Engineer: The site on this bacterial YcfA family protein poses a mixed chemical problem: exposed isoleucines and a tyrosine lie among arginines, lysines and acidic residues, so a binder must cover greasy patches while accommodating charges.

The target sequence is: MSQADKLLAKILSGTSDKNIAFEQLCQLLIKLGFDERIRGSHHIYTKDGIEEILNLQPKQGKAKAYQVKQVREVILKYELGEQDESAL

The starting minibinder, 93 residues long, is: SLKRYQMAIIAKYGKEVSMEVVEEEFRKQGLSFDLEKVRIKEGKIDEDGDEIPMIITIPVVSKDAKAVERAAERIEARLGKDYPVVVNLRRIQ

The two are predicted to dock like this:
Amino acid sequence: MSQADKLLAKILSGTSDKNIAFEQLCQLLIKLGFDERIRGSHHIYTKDGIEEILNLQPKQGKAKAYQVKQVREVILKYELGEQDESAL
Amino acid sequence: SLKRYQMAIIAKYGKEVSMEVVEEEFRKQGLSFDLEKVRIKEGKIDEDGDEIPMIITIPVVSKDAKAVERAAERIEARLGKDYPVVVNLRRIQ
């Protein structure tokens, strides 16, 4: 199980939203096929076919809890985690 | 050919984003947009005290990608004089 798969499982569980490393969340989104644009402290993620725009900013090296929740909701809404699961 | 774009204006919650500035910069580039298709997600301060920003999404249709890019850059620059603003522009299939 890759580090990205472990992080995805952690996010989907909803048990650690205040303790997700910001950089790891950003790398997960890139792995899930999001395009990244960095503007100052803003890391903006978009993907074709996905309505939502994910705007992430770090808080002392960690993602903010609401950002982790937004990412989880997008992953579930568009079934992005199921595609990664089949790759194993 | 005619292309579709998503322009997103990201600002602090509670800020009044001037749509007059947005309309003026579109007009300068020969562009228009449909106000009825503008979407606004209001921001707030969450229970942890973290700011959730406001996001305004404007669908744009144009044959001129550079005009859309110039409009986005000028909107960000003009609104950004008054408060922190980020404008993200993405071409949609």
């Amino acid at each position: 199980m890759s580090q990205a798969d472990k992080l995805l499982a952690k996010i989907l569980s909803g048990t650690s939203d205040k303790n997700i490393a910001f950089e790891q969340l950003c790398q997960l989104l890139i792995k899930l096929g999001f395009d990244e644009r960095i503007r100052g402290s803003h890391h903006i993620y978009t993907k074709d076919g996905i309505e939502e725009i994910l705007n992430l900013q770090p808080k002392q090296g960690k993602a903010k809890a609401y950002q982790v929740k937004q990412v989880r909701e997008v992953i579930l809404k568009y079934e992005l985690g199921e595609q990664d699961e089949s790759a194993l | 050919s005619l292309k579709r774009y998503q322009m997103a204006i990201i600002a602090k919650y509670g800020k009044e984003v001037s749509m007059e500035v947005v309309e003026e910069e579109f007009r300068k580039q020969g562009l228009s947009f449909d106000l009825e298709k503008v979407r606004i997600k209001e921001g707030k301060i969450d229970e942890d005290g973290d700011e959730i920003p406001m996001i305004i999404t404007i669908p744009v249709v144009s044959k001129d990608a550079k005009a859309v890019e110039r409009a986005a850059e000028r909107i960000e620059a003009r609104l950004g004089k008054d408060y922190p603003v980020v404008v993200n522009l993405r071409r949609i299939q």

Analyst: All structures and binding outcomes here are predictions, untested by experiment. Each candidate is built on the baseline, the best design so far. Residues belong to the binder unless called the target's.

Engineer: Loop residue Y13 has no stable target contact. Is Y13A expected to increase affinity?

Analyst: Yes, an increase is expected, and this becomes the baseline. A13 makes no stable contact either, so the contacts don't explain the gain.

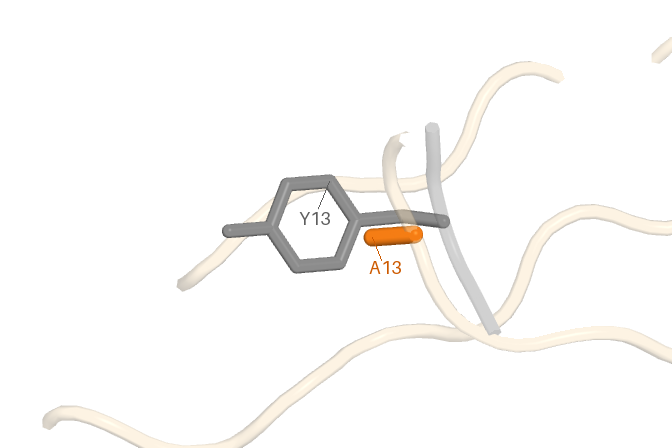
Y13A, with the old side chain gray and the new one orange; target residues, blue in other close-ups, are too distant to appear. Only one of the repeated predictions is pictured each time, with dashes for its possible hydrogen bonds; only those that persist from model to model count as bonds in the text.

Engineer: I52, in strand 4, rests on target Y66. R90, in strand 6, lies against target T46 and forms a salt bridge with target D48. Is the binder worse after I52L and R90Y?

Analyst: Yes, it is predicted to bind far worse, and no reliable bound arrangement emerges. Tyrosine cannot keep the salt bridge and leucine branches differently; either could be responsible.

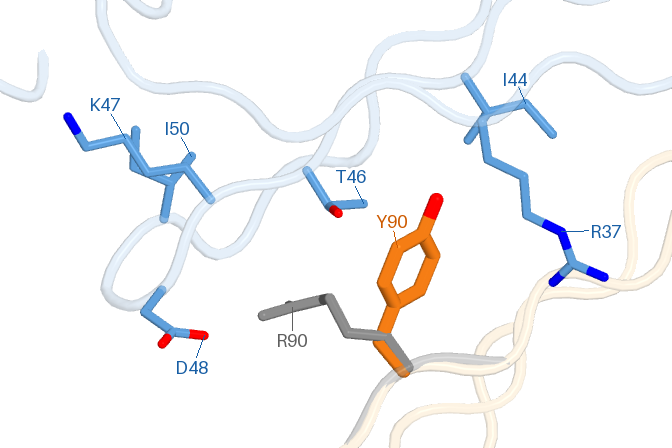
R90Y, overlaid on the earlier pose, near target R37, T46 and D48.

Engineer: D50, in strand 4, pairs with target K59 and touches target K64 and Y66. How would D50F, together with R90N at the partner of target D48, change engagement?

Analyst: It greatly weakens predicted engagement, leaving the binder's placement uncertain. Removing charge pairs from both strands is a plausible cause.

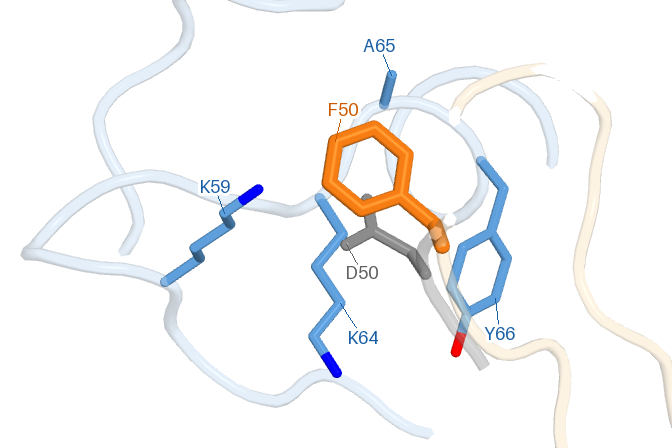
D50F beside target K59, K64 and Y66.

Engineer: L2, in a loop, and M19, in helix 1, have no lasting target contacts. Do L2N and M19L weaken binding?

Analyst: Yes, in the prediction they do. Neither new residue engages the target, so the contacts offer no reason.

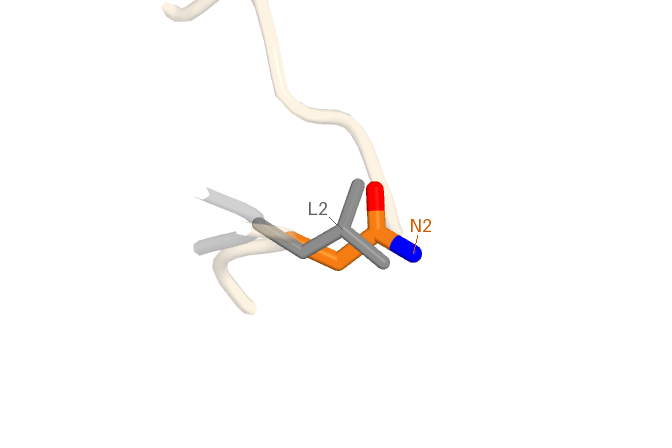
L2N, with no target residue nearby.

Engineer: I52 leans on target Y66, and the backbone of V87, in strand 6, hydrogen-bonds to target R39. Are I52W and V87D expected to increase affinity?

Analyst: No; a large decrease is expected, with no dependable complex. Tryptophan may be too bulky, or aspartate, a poor strand former, may unsettle strand 6.

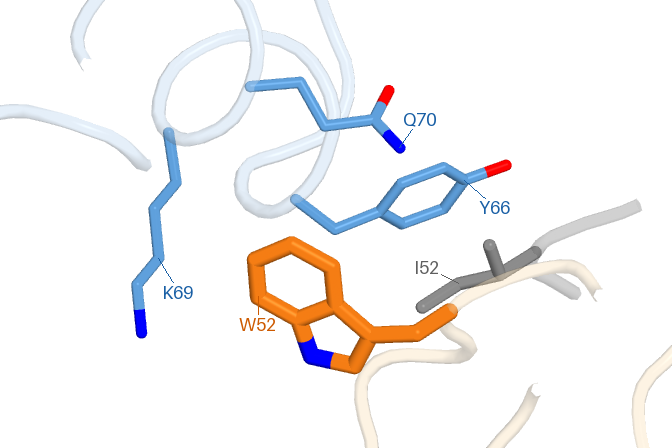
I52W near target Y66, K69 and Q70.

Engineer: D46, in strand 3, grazes target Y66, while E76, in helix 2, forms a salt bridge with target R39. Is the binder worse after D46G and E76T?

Analyst: Yes, modelled binding is worse. Both contacts disappear, probably because glycine has no side chain and threonine is too short to reach.

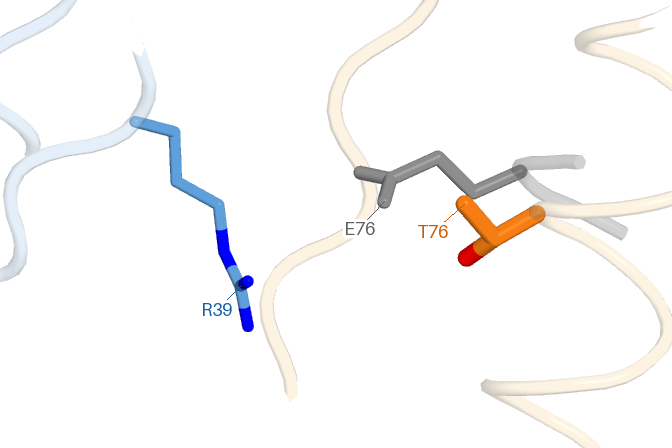
E76T with target R39.

Engineer: A8, in strand 1, brushes target I53, and loop residue P53 brushes target N55 and Y66. In strand 4, D50 pairs with target K59 and the E51 backbone hydrogen-bonds to target Y66. How would A8V, D50M, E51V and P53V change engagement?

Analyst: They sharply weaken predicted engagement, and the binder finds no convincing position. Losing acids beside the target's lysines may matter, as may losing proline's rigidity.

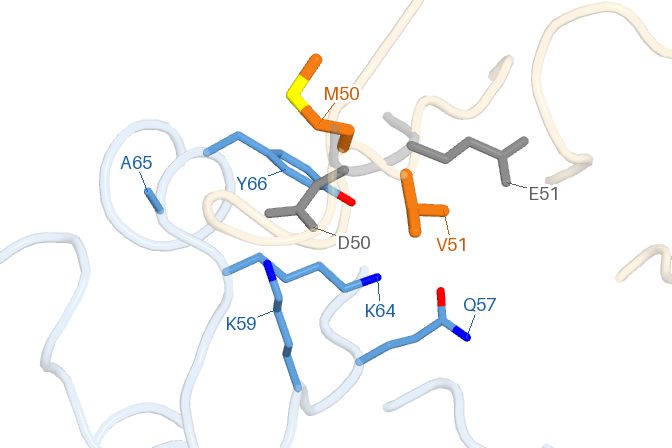
D50M and E51V, overlaid on the earlier pose, near target K59, K64 and Y66.

Engineer: E51 has that backbone bond, and R90 contacts target T46 and D48. Do E51D and R90M weaken binding?

Analyst: Yes, computed binding weakens. D51 keeps the backbone bond and M90 still touches target T46, but the salt bridge to target D48 is gone. That probably costs something, though the shorter acid may too.

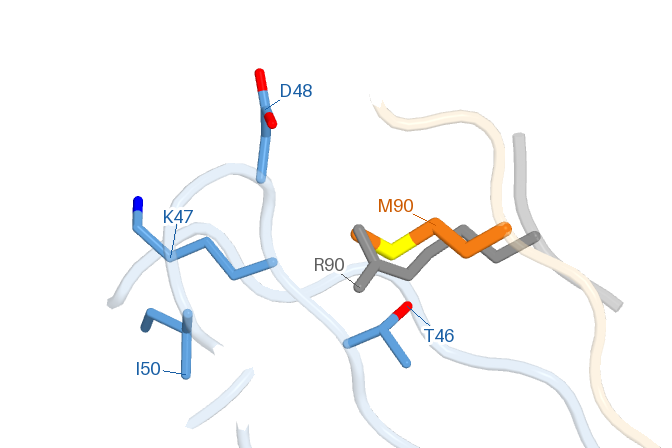
R90M beside target T46 and D48.

Engineer: K41, in strand 2, has no steady partner, and E76 pairs with target R39. Are K41R and E76Q expected to increase affinity?

Analyst: Yes, an increase is expected, and both join the baseline. R41 grazes target I53, and Q76 only brushes target R39. Elsewhere, D50 settles against target K59 and P84 against target R39 and H42, while V86, N88 and R90 lose some packing. This resettling may offset the lost salt bridge, but neither replacement can be credited alone.

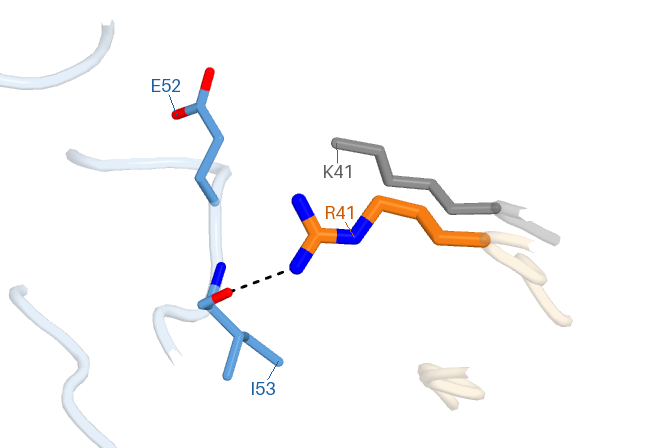
K41R near target E52 and I53.

Engineer: I52 sits on target Y66, and V86, in strand 6, now lies against target R37, R39 and I44. Is the binder worse after I52E and V86T?

Analyst: Yes, it is predicted to bind far worse. E52 stays on target Y66 and adds a hydrogen bond to target Q70, but T86 retains only target R39, and P84 loses its packing. New hydrogen bonds apparently don't repay the loss of nonpolar surface.

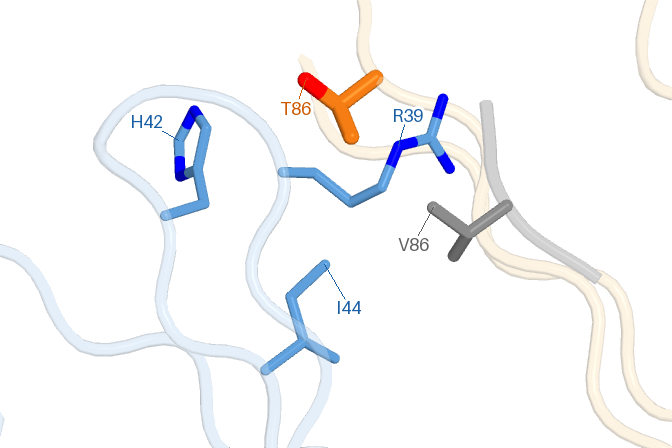
V86T near target R39, H42 and I44, with the old binder overlaid on the new pose.

Engineer: I10, in strand 1, nestles against target I44 and N55. How would I10R change engagement?

Analyst: It greatly weakens modelled engagement, with no trustworthy placement. Arginine probably fits badly because it brings a long, positive side chain to a greasy patch near target R39.

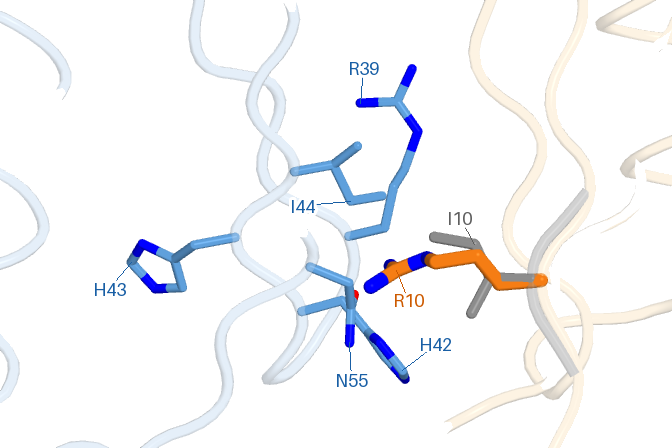
I10R, overlaid on the earlier pose, near target R39, I44 and N55.

Engineer: E51 bonds to target Y66 through its backbone, and L89, in strand 6, has no regular contact. Do E51D and L89V weaken binding?

Analyst: Yes, by a large predicted margin. The backbone bond survives and V89 skims target R37, but P84 loses its packing and V86 leaves target R37. Both candidates containing E51D fare poorly, although neither isolates it.

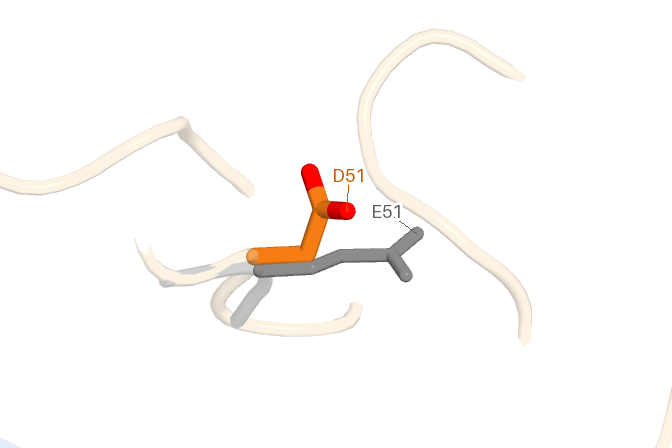
E51D, with no target residue close enough to draw.

Engineer: E51 holds that same bond, and Q76 lightly touches target R39. Are E51Q and Q76L expected to increase affinity?

Analyst: No; a large decrease is expected. Q51 merely grazes target Y66, L76 has no stable contact, and the packing gained by D50 and P84 goes. Position 51 may need its charge, or position 76 a polar tip.

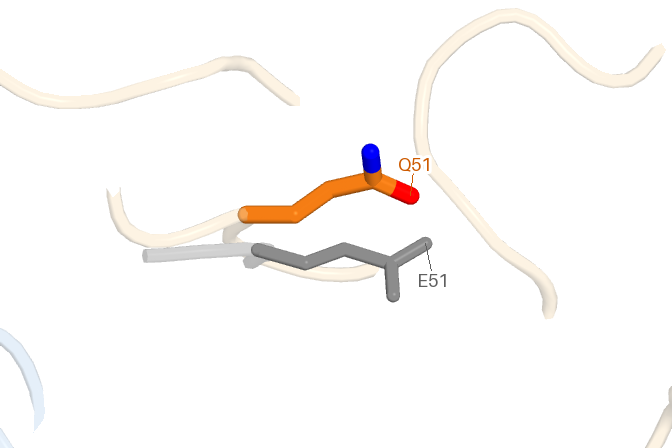
E51Q, with no target residue in range.

Engineer: Y5, in strand 1, makes no lasting target contact. Is the binder worse after Y5F?

Analyst: Yes, it is computed to bind far worse. F5 makes no stable contact either, yet P84 comes off the target and strand 6 contacts rearrange. The hydroxyl might support the binder's own fold, but direct contacts don't explain the loss.

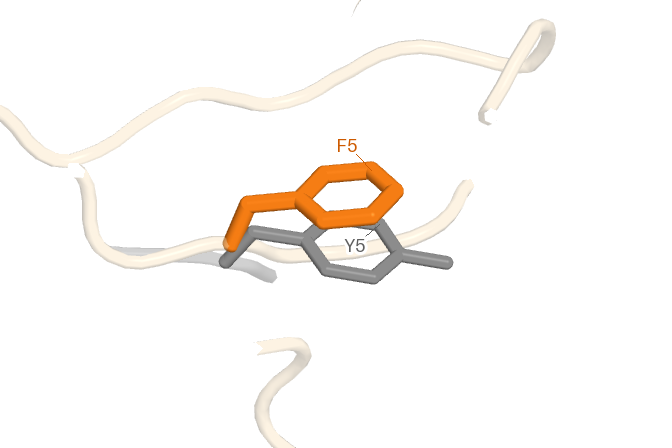
Y5F, with no target residue nearby.

Engineer: I55, in strand 5, lightly touches target I53 and N55. How would I55T change engagement?

Analyst: It weakens predicted engagement. T55 loses those contacts, and R91 loses a salt bridge to target D48, despite gains elsewhere. A smaller, polar residue probably covers target I53 less well.

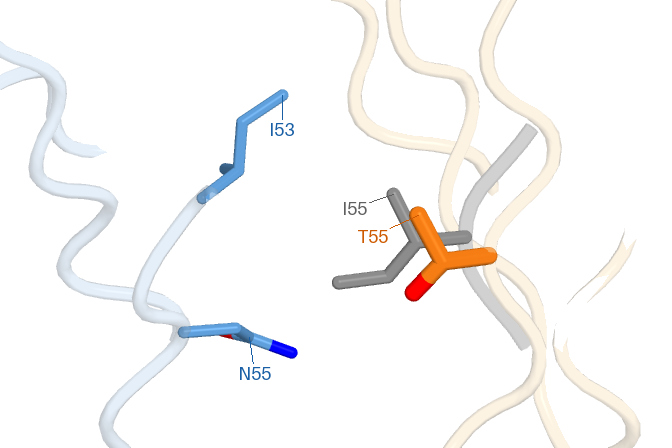
I55T beside target I53 and N55.

Engineer: A8 brushes target I53, loop residue D48 pairs with target K18, N88 in strand 6 touches and hydrogen-bonds to target T46, and loop residue I92 has no steady partner. Do A8G, D48E, N88D and I92V weaken binding?

Analyst: No, they are predicted to strengthen it, and all enter the baseline. D88 forms a salt bridge with target R37 and lies against target I44. E48 keeps the bridge to target K18 and adds packing there. G8 and V92 graze target I53 and D48, respectively. Elsewhere, I55 settles onto target I53 and Q76 hydrogen-bonds to target R39, while P84 loses its packing. Better placed acids are a plausible reason, though the effects can't be separated.

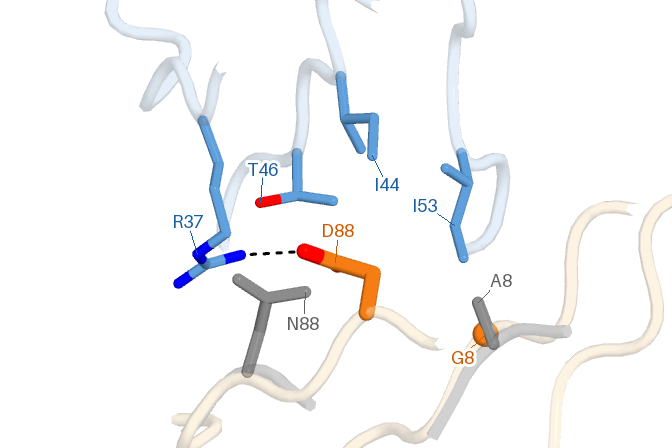
N88D and A8G near target R37, I44, T46 and I53, with the old binder overlaid on the new pose.

Engineer: D46 grazes target Y66, E51 bonds to it, I55 covers target I53, and R91, in strand 6, skims target D48. Are D46L, E51L, I55E and R91L expected to increase affinity?

Analyst: No; a large decrease is expected, without a reliable complex. One suspect is E55, which would put a negative charge against target I53 and near target E52.

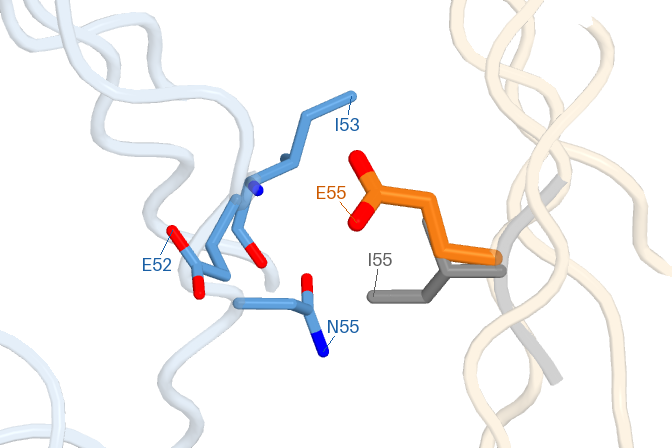
I55E, overlaid on the earlier pose, near target E52, I53 and N55.

Engineer: D46 sits at the edge of target Y66, and D88 contacts target R37 and I44. Is the binder worse after D46Q and D88L?

Analyst: Yes, modelled binding is far worse, and the placement is uncertain. Leucine cannot pair with target R37, a likely cost, though D46Q may contribute.

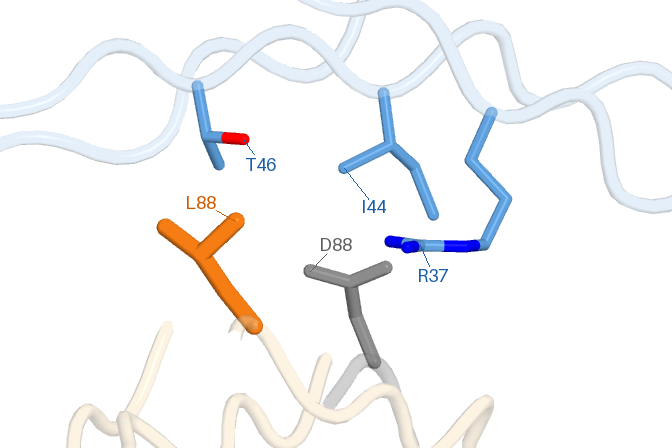
D88L, overlaid on the earlier pose, near target R37, I44 and T46.

Engineer: In helix 2, I75 has no stable target contact and Q76 hydrogen-bonds to target R39. How would I75V and Q76E change engagement?

Analyst: They strengthen predicted engagement, and both are kept. E76 restores the salt bridge to target R39 and V75 stays off the interface, while hydrogen bonds from Q6 to target E51 and from L89 to target R37 are lost. The charge pair may help in this setting, but an earlier candidate improves while giving it up, and I75V could matter.

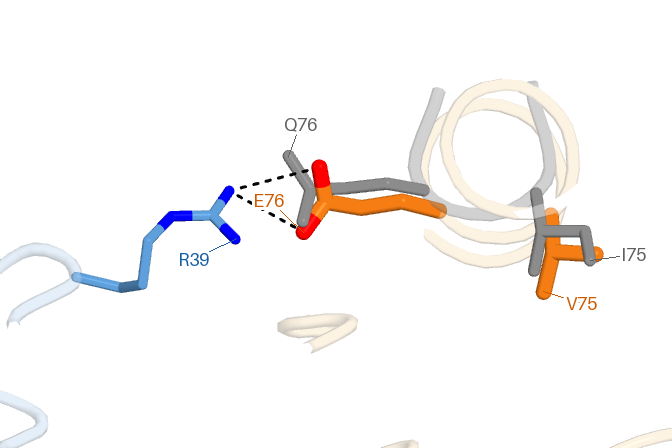
Q76E and I75V with target R39.

Engineer: Which design is best overall?

Analyst: That last candidate, predicted to bind far better than the start, with a confidently modelled interface. It carries A8G, Y13A, K41R, D48E, I75V, N88D and I92V, with position 76 back to glutamate.

Its sequence is: SLKRYQMGIIAKAGKEVSMEVVEEEFRKQGLSFDLEKVRIREGKIDEEGDEIPMIITIPVVSKDAKAVERAAERVEARLGKDYPVVVDLRRVQ

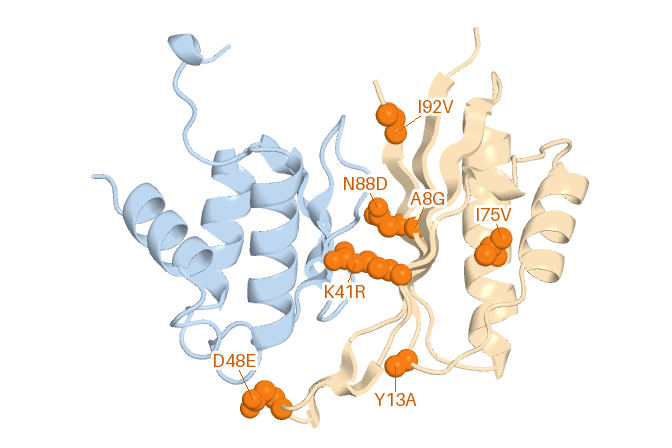
The final complex, with the target pale blue, the binder pale orange and side chains that differ from the start as orange spheres.

Engineer: What does this target want from a binder?

Analyst: The predictions favor acids facing its positive residues: E48 at target K18, D50 at target K59, D88 at target R37, and E76 at target R39, where glutamine is also tolerated. R90 supplies the opposite charge for target D48.

They also favor branched nonpolar side chains between those pairs: I10 on target I44, I52 on target Y66, I55 on target I53, and V86 against target R39 and H42. The backbones of E51 and V87 hydrogen-bond to target Y66 and R39, respectively.

They argue against putting charged or polar residues at the nonpolar positions, stripping the charges from D50, D88 or R90, and replacing E51, although much of that evidence comes from combined replacements. Positions without direct contacts count too: the predictions favor alanine over tyrosine at 13, and tyrosine over phenylalanine at 5.